Q: The target is a bacterial DUF2442 domain-containing protein, possibly just one domain of it: MKFHKVKDVSALSNLRLNIQFTNGTTKIYDVAPLMQRFSVFKILGDEALFRDVKVEQGGYGIVWNDDLDLSCDEL

The starting binder is a nanobody, numbered sequentially along its chain rather than by an antibody scheme: QVQLVESGGGLVQAGDSLRLSCAASGRTDSINYVAWFRQAPGKEREFVAAIDWNRGKTYYADSVRGRFTISKDNAKNTVNLRMNSLKSEDTAIYYCAALDVGATALIKLPDAYDYWGQGTQVTVSS

A model of the two together, with the target as the first chain:
Amino acid sequence: MKFHKVKDVSALSNLRLNIQFTNGTTKIYDVAPLMQRFSVFKILGDEALFRDVKVEQGGYGIVWNDDLDLSCDEL
Amino acid sequence: QVQLVESGGGLVQAGDSLRLSCAASGRTDSINYVAWFRQAPGKEREFVAAIDWNRGKTYYADSVRGRFTISKDNAKNTVNLRMNSLKSEDTAIYYCAALDVGATALIKLPDAYDYWGQGTQVTVSS
Repeated sequence: MKFHKVKDVSALSNLRLNIQFTNGTTKIYDVAPLMQRFSVFKILGDEALFRDVKVEQGGYGIVWNDDLDLSCDEL
Repeated sequence: QVQLVESGGGLVQAGDSLRLSCAASGRTDSINYVAWFRQAPGKEREFVAAIDWNRGKTYYADSVRGRFTISKDNAKNTVNLRMNSLKSEDTAIYYCAALDVGATALIKLPDAYDYWGQGTQVTVSS
């Protein structure tokens, strides 16, 4: 498998995420560059929205709402 | 760097079918989505279709849904657009583009794509 499914996600300070993959590895992902690059992500500056991140059904990524997600390939 | 080369454009009659191909080379491991955009004279580029490079999920503009099919040949690193029931409104330069960010919110936004082919002309006469 060339990508790893997401098992768990939690929000950290400074627009970062702690990502746990099903293969047991973890990664810290920084969301700030996406917000700087693409206006659609700027709403993640709302801390309540940012912290309400969930693992997508099936582990193929993470989701904040119907319009904002990141795939496991991105992570 | 990713290089994209389109082929398969041409002049056809309304109702005909045409197949476009997009060959990807270079750092293809960085690709998240490949999309087709089109641009008619005097208009902005518009989204046509996209495919998730690794998982194969497809996305279509409403104007082409049911008529166009996007697919990927994993062995050749090519993405194909089969265009059926062509209309004069489909006349445009068709561009292949690659997105290196894994976010579905960006798929339909031309400005999110850093890698573009040079385009292939499709002309549909009535």

How does it sit on the target?

A: Every structure and outcome here is computed, and none comes from a binding measurement. The binder's CDR3 makes most of the contact. Its Val101, Ala103, Ala105, Leu106 and Ala112 cover a hydrophobic patch formed by the target's Phe38, Val40 and Phe41. Gly102 and Thr104 hydrogen-bond to a target strand at Ser71 and Asp69, and Asp114 forms a salt bridge with the target's Arg37. In CDR2, Asp52, Asn54 and Arg55 gather around the target's Asp73, with Arg55 also lying against its Phe3 and Tyr60.

Q: The first step is N32T, in CDR1. What happens?

A: Predicted binding is essentially unchanged, so the starting design remains the baseline. Asn32 only grazes the target's Ser71, Asp73 and Glu74, and threonine grazes just Asp73. There seems to be little contact to lose.

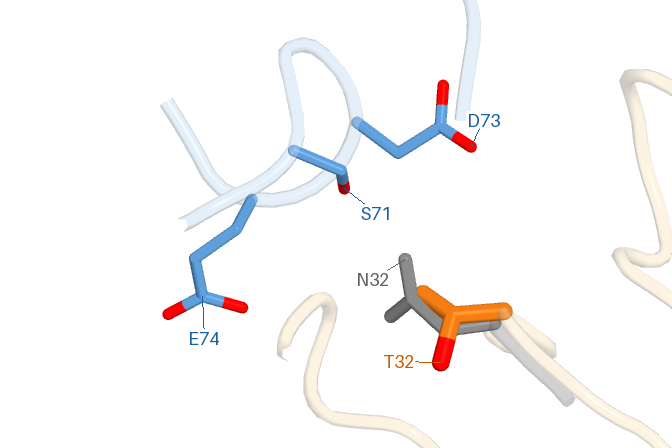
N32T near the target's Ser71, Asp73 and Glu74, with the old side chain gray, the new one orange and target residues blue. The close-ups each come from a single predicted structure, whose polar contacts are dashed; some don't hold up in repeat predictions, and the text doesn't count them.

Q: What about G102L/T104N, in CDR3?

A: The pair is predicted to bind far worse and is dropped. Gly102 pairs backbone to backbone with the target's Ser71 and also bonds to Glu74, while Thr104 holds Asp69 through both backbone and side chain. The edited binder has no reliable placement, and the two edits' effects cannot be separated.

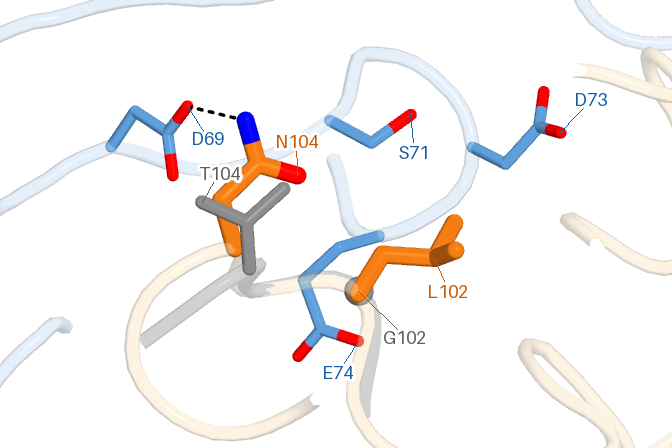
G102L/T104N with the target's Asp69, Ser71, Asp73 and Glu74.

Q: And G102E on its own?

A: The modelled interaction gets much weaker, again without a trustworthy pose. Glutamate probably crowds the close backbone approach to the target's Ser71, and it would bring negative charge toward Asp73 and Glu74. Glycine stays.

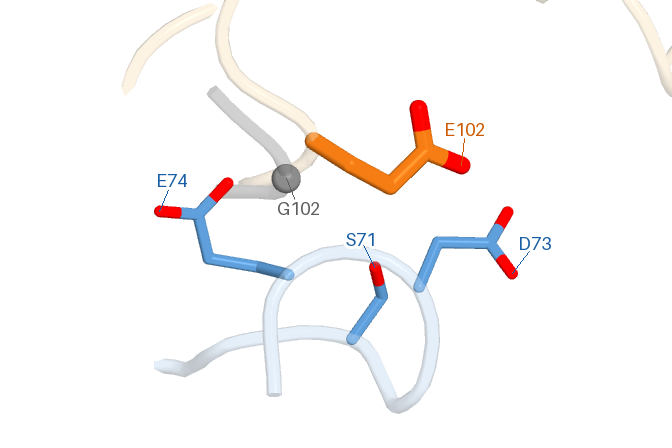
G102E with the target's Ser71, Asp73 and Glu74.

Q: How does L106Y fare?

A: It underperforms badly in silico and is discarded. Leu106 nestles against the target's Phe38 and Phe41, whereas the tyrosine variant cannot be placed with confidence. A rigid ring tipped with a hydroxyl may be too large or too polar for that space.

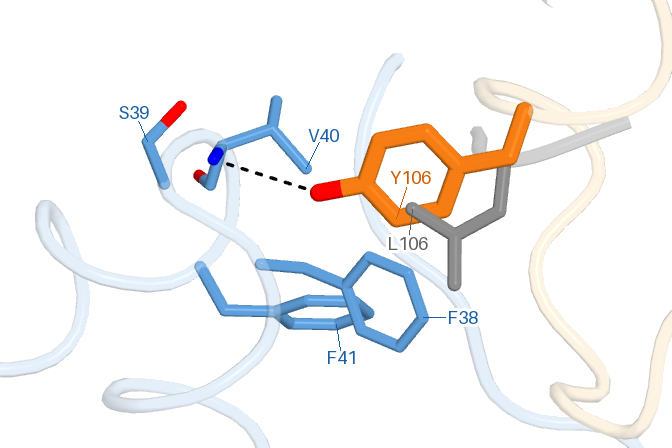
L106Y with the target's Phe38, Ser39, Val40 and Phe41.

Q: What does A112Q do?

A: It is expected to reduce affinity sharply, so alanine is retained. The methyl group of Ala112 rests on the target's Phe38. With glutamine no dependable complex emerges, which suggests that a longer, polar side chain fits poorly against this ring.

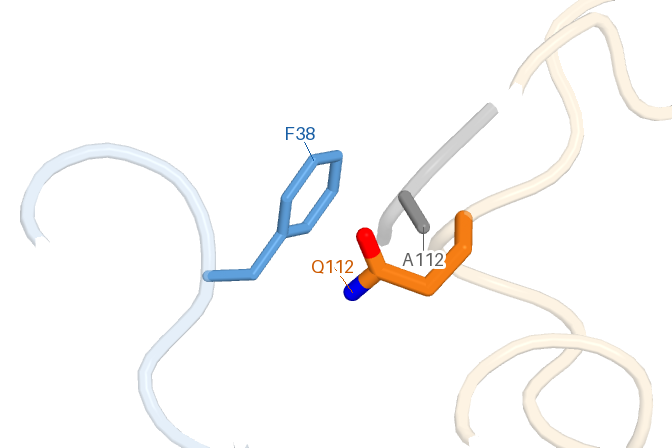
A112Q beside the target's Phe38.

Q: Next comes D52N/D114R, spanning CDR2 and CDR3.

A: This pair is predicted to strengthen binding and becomes the baseline. Asp52 sits close to the like-charged Asp73 of the target, and neutral asparagine makes a hydrogen bond there instead. Position 114 goes the opposite way, trading a salt bridge with the target's Arg37 for neighbouring positive charges. The binder's Asn54 also gains contact with Phe3, and its Val101 with Leu34. Relief of repulsion at 52 is a plausible cause, but this step isolates neither edit.

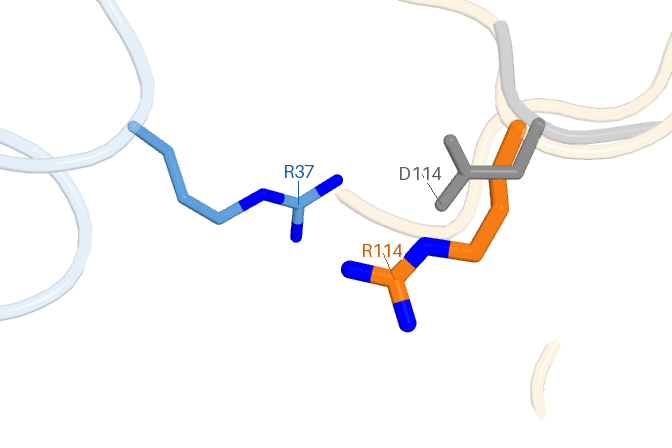
D114R beside the target's Arg37.

Q: On that baseline, what comes of G102T/A112T?

A: The design is predicted to bind much worse, and neither edit is kept. Gly102 has backbone bonds to the target's Ser71 and Glu74, and Ala112 touches Phe38, but the variant has no convincing pose. A branched threonine could crowd either site.

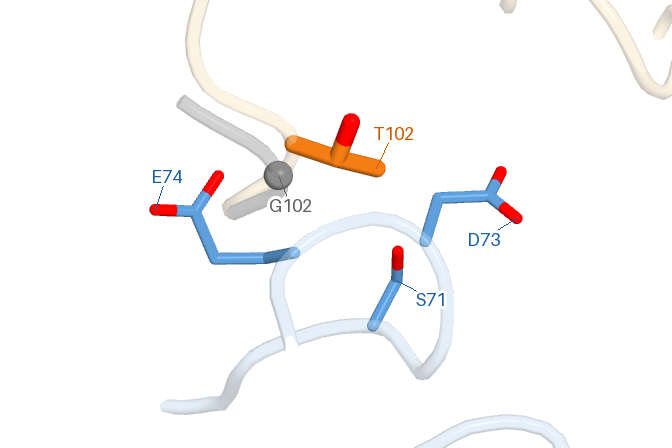
G102T with the target's Ser71, Asp73 and Glu74.

Q: What about N52H?

A: The modelled interaction gets weaker, so Asn52 stays. Histidine gives up the hydrogen bond to the target's Asp73, merely brushing that residue and Ser71. The binder's Arg55 loses its hold on Phe3 and Asp73, and a salt bridge that its Asp100 makes with Arg37 in the baseline also goes. The bulkier ring may unsettle the wider fit.

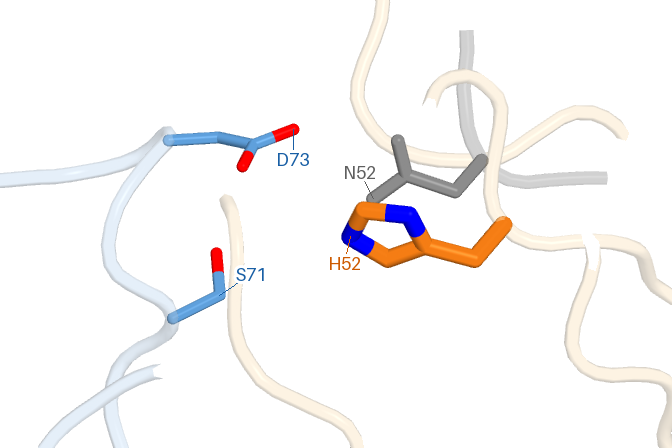
N52H with the target's Ser71 and Asp73.

Q: V101L adds a single carbon in CDR3. What is the result?

A: It is predicted to weaken binding greatly and is set aside. Valine touches the target's Leu34 and Phe38, but leucine keeps only Phe38. In CDR2, Asn54 and Arg55 lose Phe3, and the Arg55 salt bridge to Asp73 breaks. Valine's compact shape may let both loops seat together.

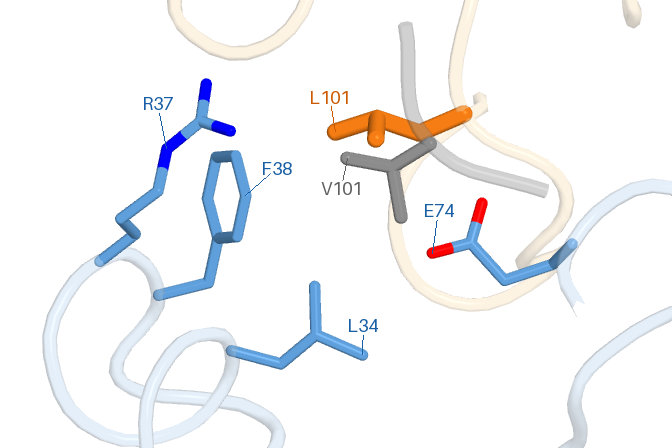
V101L with the target's Leu34, Arg37, Phe38 and Glu74.

Q: And D29F/D100T?

A: The pair underperforms in silico, leaving the baseline as it is. In CDR1, Asp29 skims the target's Lys2, and phenylalanine finds no lasting partner. In CDR3, Asp100 forms the salt bridge to Arg37, while threonine only grazes Glu74. That bridge is the more obvious loss, though the edits are not separated.

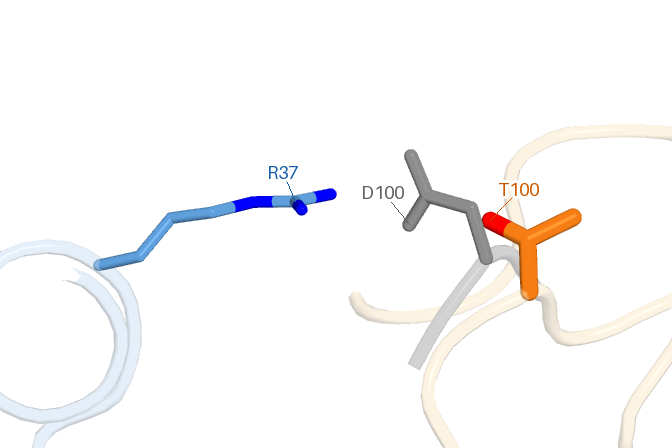
D100T beside the target's Arg37.

Q: How does T104I do?

A: It is expected to enhance affinity and is carried forward. Threonine bonds to the target's Asp69 through both its hydroxyl and its backbone. Isoleucine keeps the backbone bond and replaces the hydroxyl bond with close packing against Asp69. The hydroxyl is evidently dispensable, and a larger branched side chain may cover the strand better.

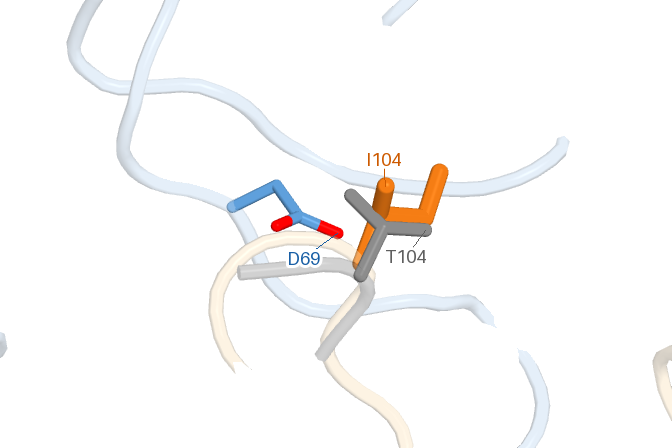
T104I beside the target's Asp69.

Q: What if N52D restores the original aspartate?

A: The modelled interaction becomes far weaker, so asparagine remains. In this baseline Asn52 touches the target's Asp73 only lightly, but aspartate puts a like charge beside it. The Arg55 salt bridge to Asp73 and the Val101 contact with Leu34 both disappear. This edit isolates position 52 and suggests that avoiding negative charge matters more than the hydrogen bond itself.

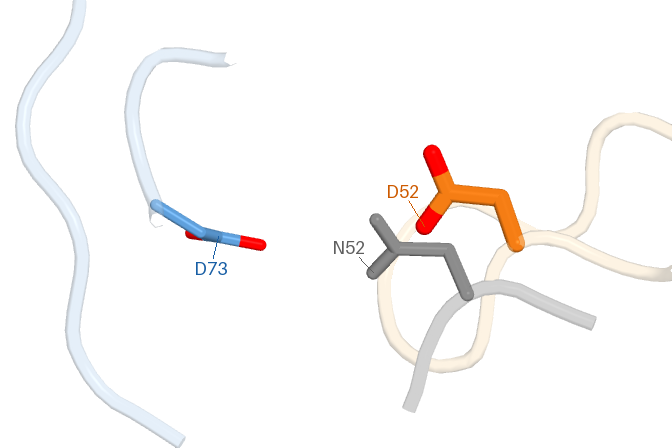
N52D beside the target's Asp73.

Q: What follows from R55Y/D100Y?

A: The design performs about the same in silico and is not adopted. Tyr55 keeps arginine's contacts with the target's Phe3 and Tyr60 and adds Cys72, but loses the Asp73 salt bridge. Tyr100 gives up the Arg37 bridge and only brushes Glu74. Elsewhere, the binder's Asn32 and Asn54 gain contacts with Asp73 and its Tyr33 bonds to Ser71, while Val101 loses Leu34 and Gly102 loses a bond to Ser71. Gains and losses appear to cancel.

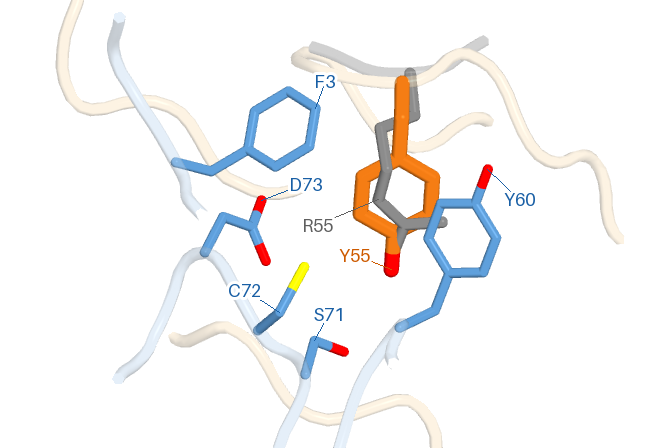
R55Y with the target's Phe3, Tyr60, Ser71, Cys72 and Asp73.

Q: And Y33F, in CDR1?

A: It is predicted to bind better and joins the baseline. Tyr33 makes only glancing contact with the target's Ser71, and phenylalanine, lacking the hydroxyl, makes no steady contact at all. The contacts do not explain the gain.

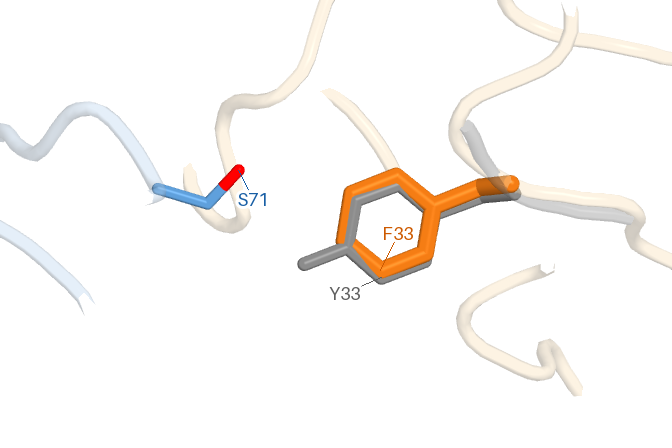
Y33F near the target's Ser71.

Q: What does G102S/L106V give?

A: It is expected to reduce affinity greatly, and both edits are dropped. Ser102 retains glycine's backbone pairing with the target's Ser71 and its bond to Glu74, adding a hydrogen bond to Asp73 and packing against Asp73 and Glu74. The shorter Val106 still reaches Phe38 but no longer Phe41. The binder's Arg55 also loses its salt bridge to Asp73. Either edit could contribute.

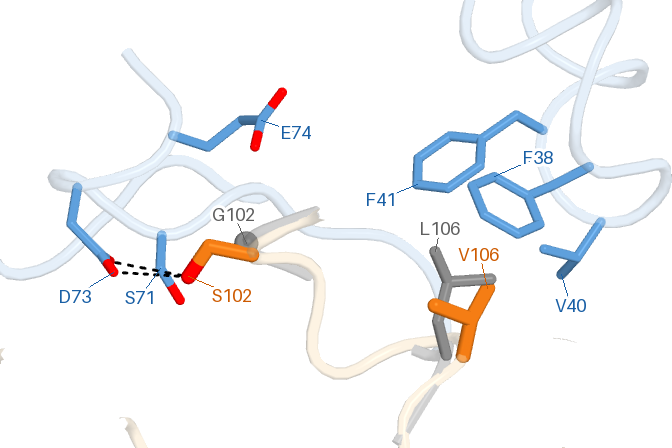
G102S/L106V with the target's Phe38, Val40, Phe41, Ser71, Asp73 and Glu74.

Q: How about A105E?

A: It underperforms by a wide margin in silico, so alanine stays. In the baseline, Ala105 bonds through its backbone to the target's Asp69. Glutamate touches Phe41 and bonds to the backbone of Asp69, but brings its charge close to that aspartate's own. Repulsion probably outweighs the new contacts.

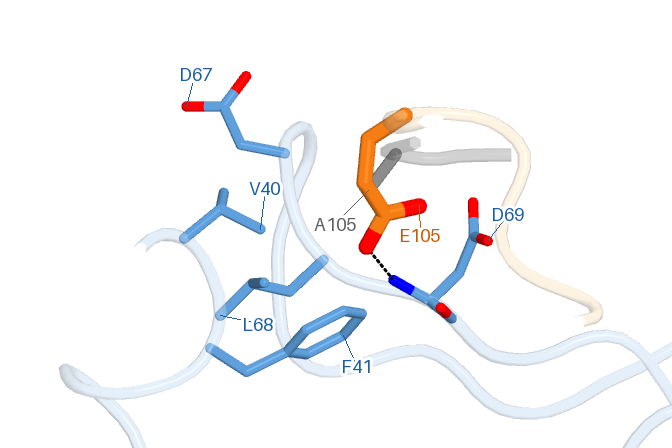
A105E with the target's Val40, Phe41, Asp67, Leu68 and Asp69.

Q: What is the effect of G102Q?

A: The variant is predicted to bind far worse and is rejected. No reliable pose replaces the one in which glycine bonds to the target's Ser71 and Glu74. Since neutral glutamine fares as poorly as glutamate, bulk looks sufficient to cause the loss.

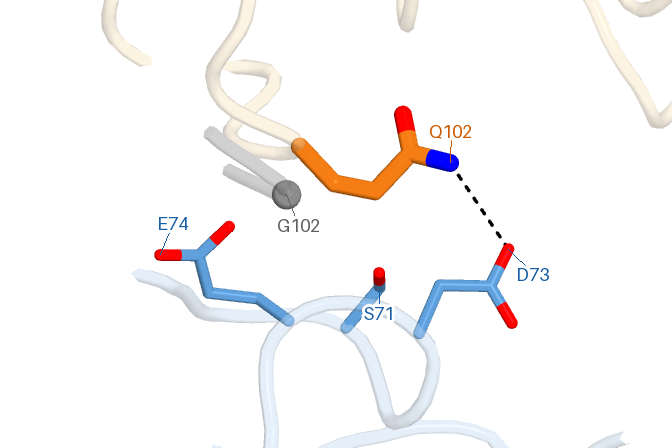
G102Q with the target's Ser71, Asp73 and Glu74.

Q: And A103P?

A: The modelled interaction weakens drastically, and the baseline stands. Ala103 lies against the target's Phe41, while the proline variant has no credible placement. Proline restricts the backbone and removes an amide hydrogen, which may distort the stretch running along the target's strand.

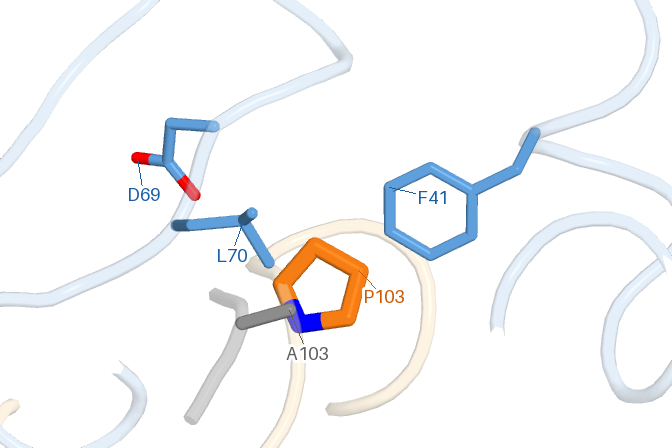
A103P with the target's Phe41, Asp69 and Leu70.

Q: What does G102S do alone?

A: It is predicted to weaken binding, so glycine is kept. Serine again preserves the pairing with the target's Ser71 and the bond to Glu74, and adds contacts with Asp73 and Glu74, though another backbone bond to Ser71 is lost. Even this small side chain may strain the fit. The loss is milder than with G102S/L106V, implying that shortening Leu106 carries its own cost.

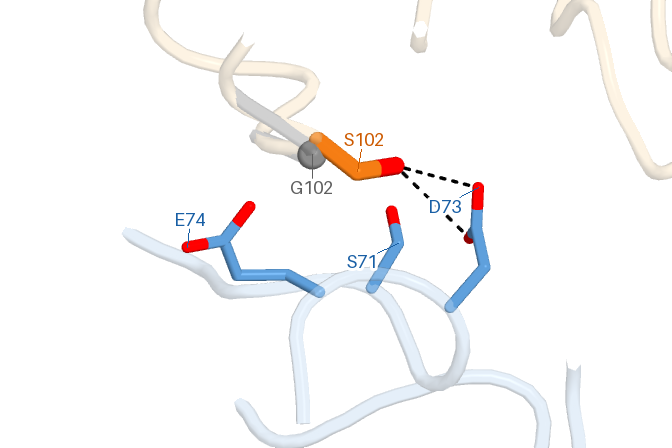
G102S with the target's Ser71, Asp73 and Glu74.

Q: Which design comes out best overall?

A: The one carrying Y33F/D52N/T104I/D114R: QVQLVESGGGLVQAGDSLRLSCAASGRTDSINFVAWFRQAPGKEREFVAAINWNRGKTYYADSVRGRFTISKDNAKNTVNLRMNSLKSEDTAIYYCAALDVGAIALIKLPDAYRYWGQGTQVTVSS

It is predicted to bind far better than the start, although its modelled interface is only moderately confident.

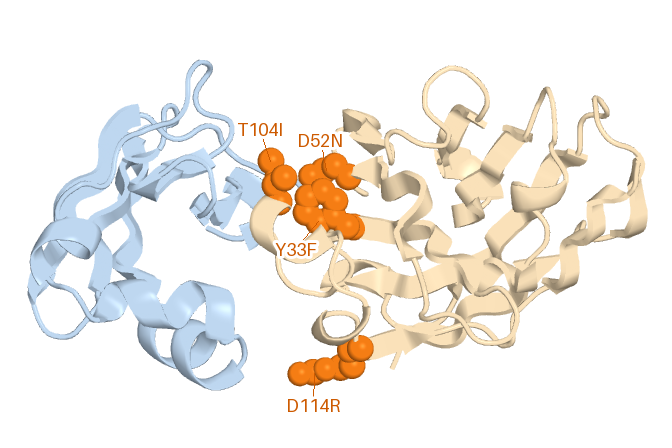
The whole final complex, with the target pale blue, the binder pale orange and the Y33F/D52N/T104I/D114R side chains as orange spheres.

Q: What does this target want from a binder?

A: The predictions favor a CDR3 whose backbone lies close along the target's strand at Asp69 and Ser71. That calls for glycine at binder position 102, where every replacement does worse, and no proline at 103. At 104, isoleucine is preferred to threonine.

Against the target's Leu34, Phe38 and Phe41, they favor closely fitted nonpolar side chains: Val101, Ala103, Leu106 and Ala112. Larger ones fare poorly at 101, 106 and 112, and a shorter one seems costly at 106.

They disfavor acidic residues at binder positions 52 and 105, beside the target's Asp73 and Asp69. Asparagine suits 52 better than histidine does, and phenylalanine is favored at 33 for unclear reasons. Arg55 and Asp100 supply salt bridges to the target's Asp73 and Arg37, but replacing both with tyrosine changes little. Arg114 is never assessed alone, so its place beside Arg37 is no argument for putting like charges together.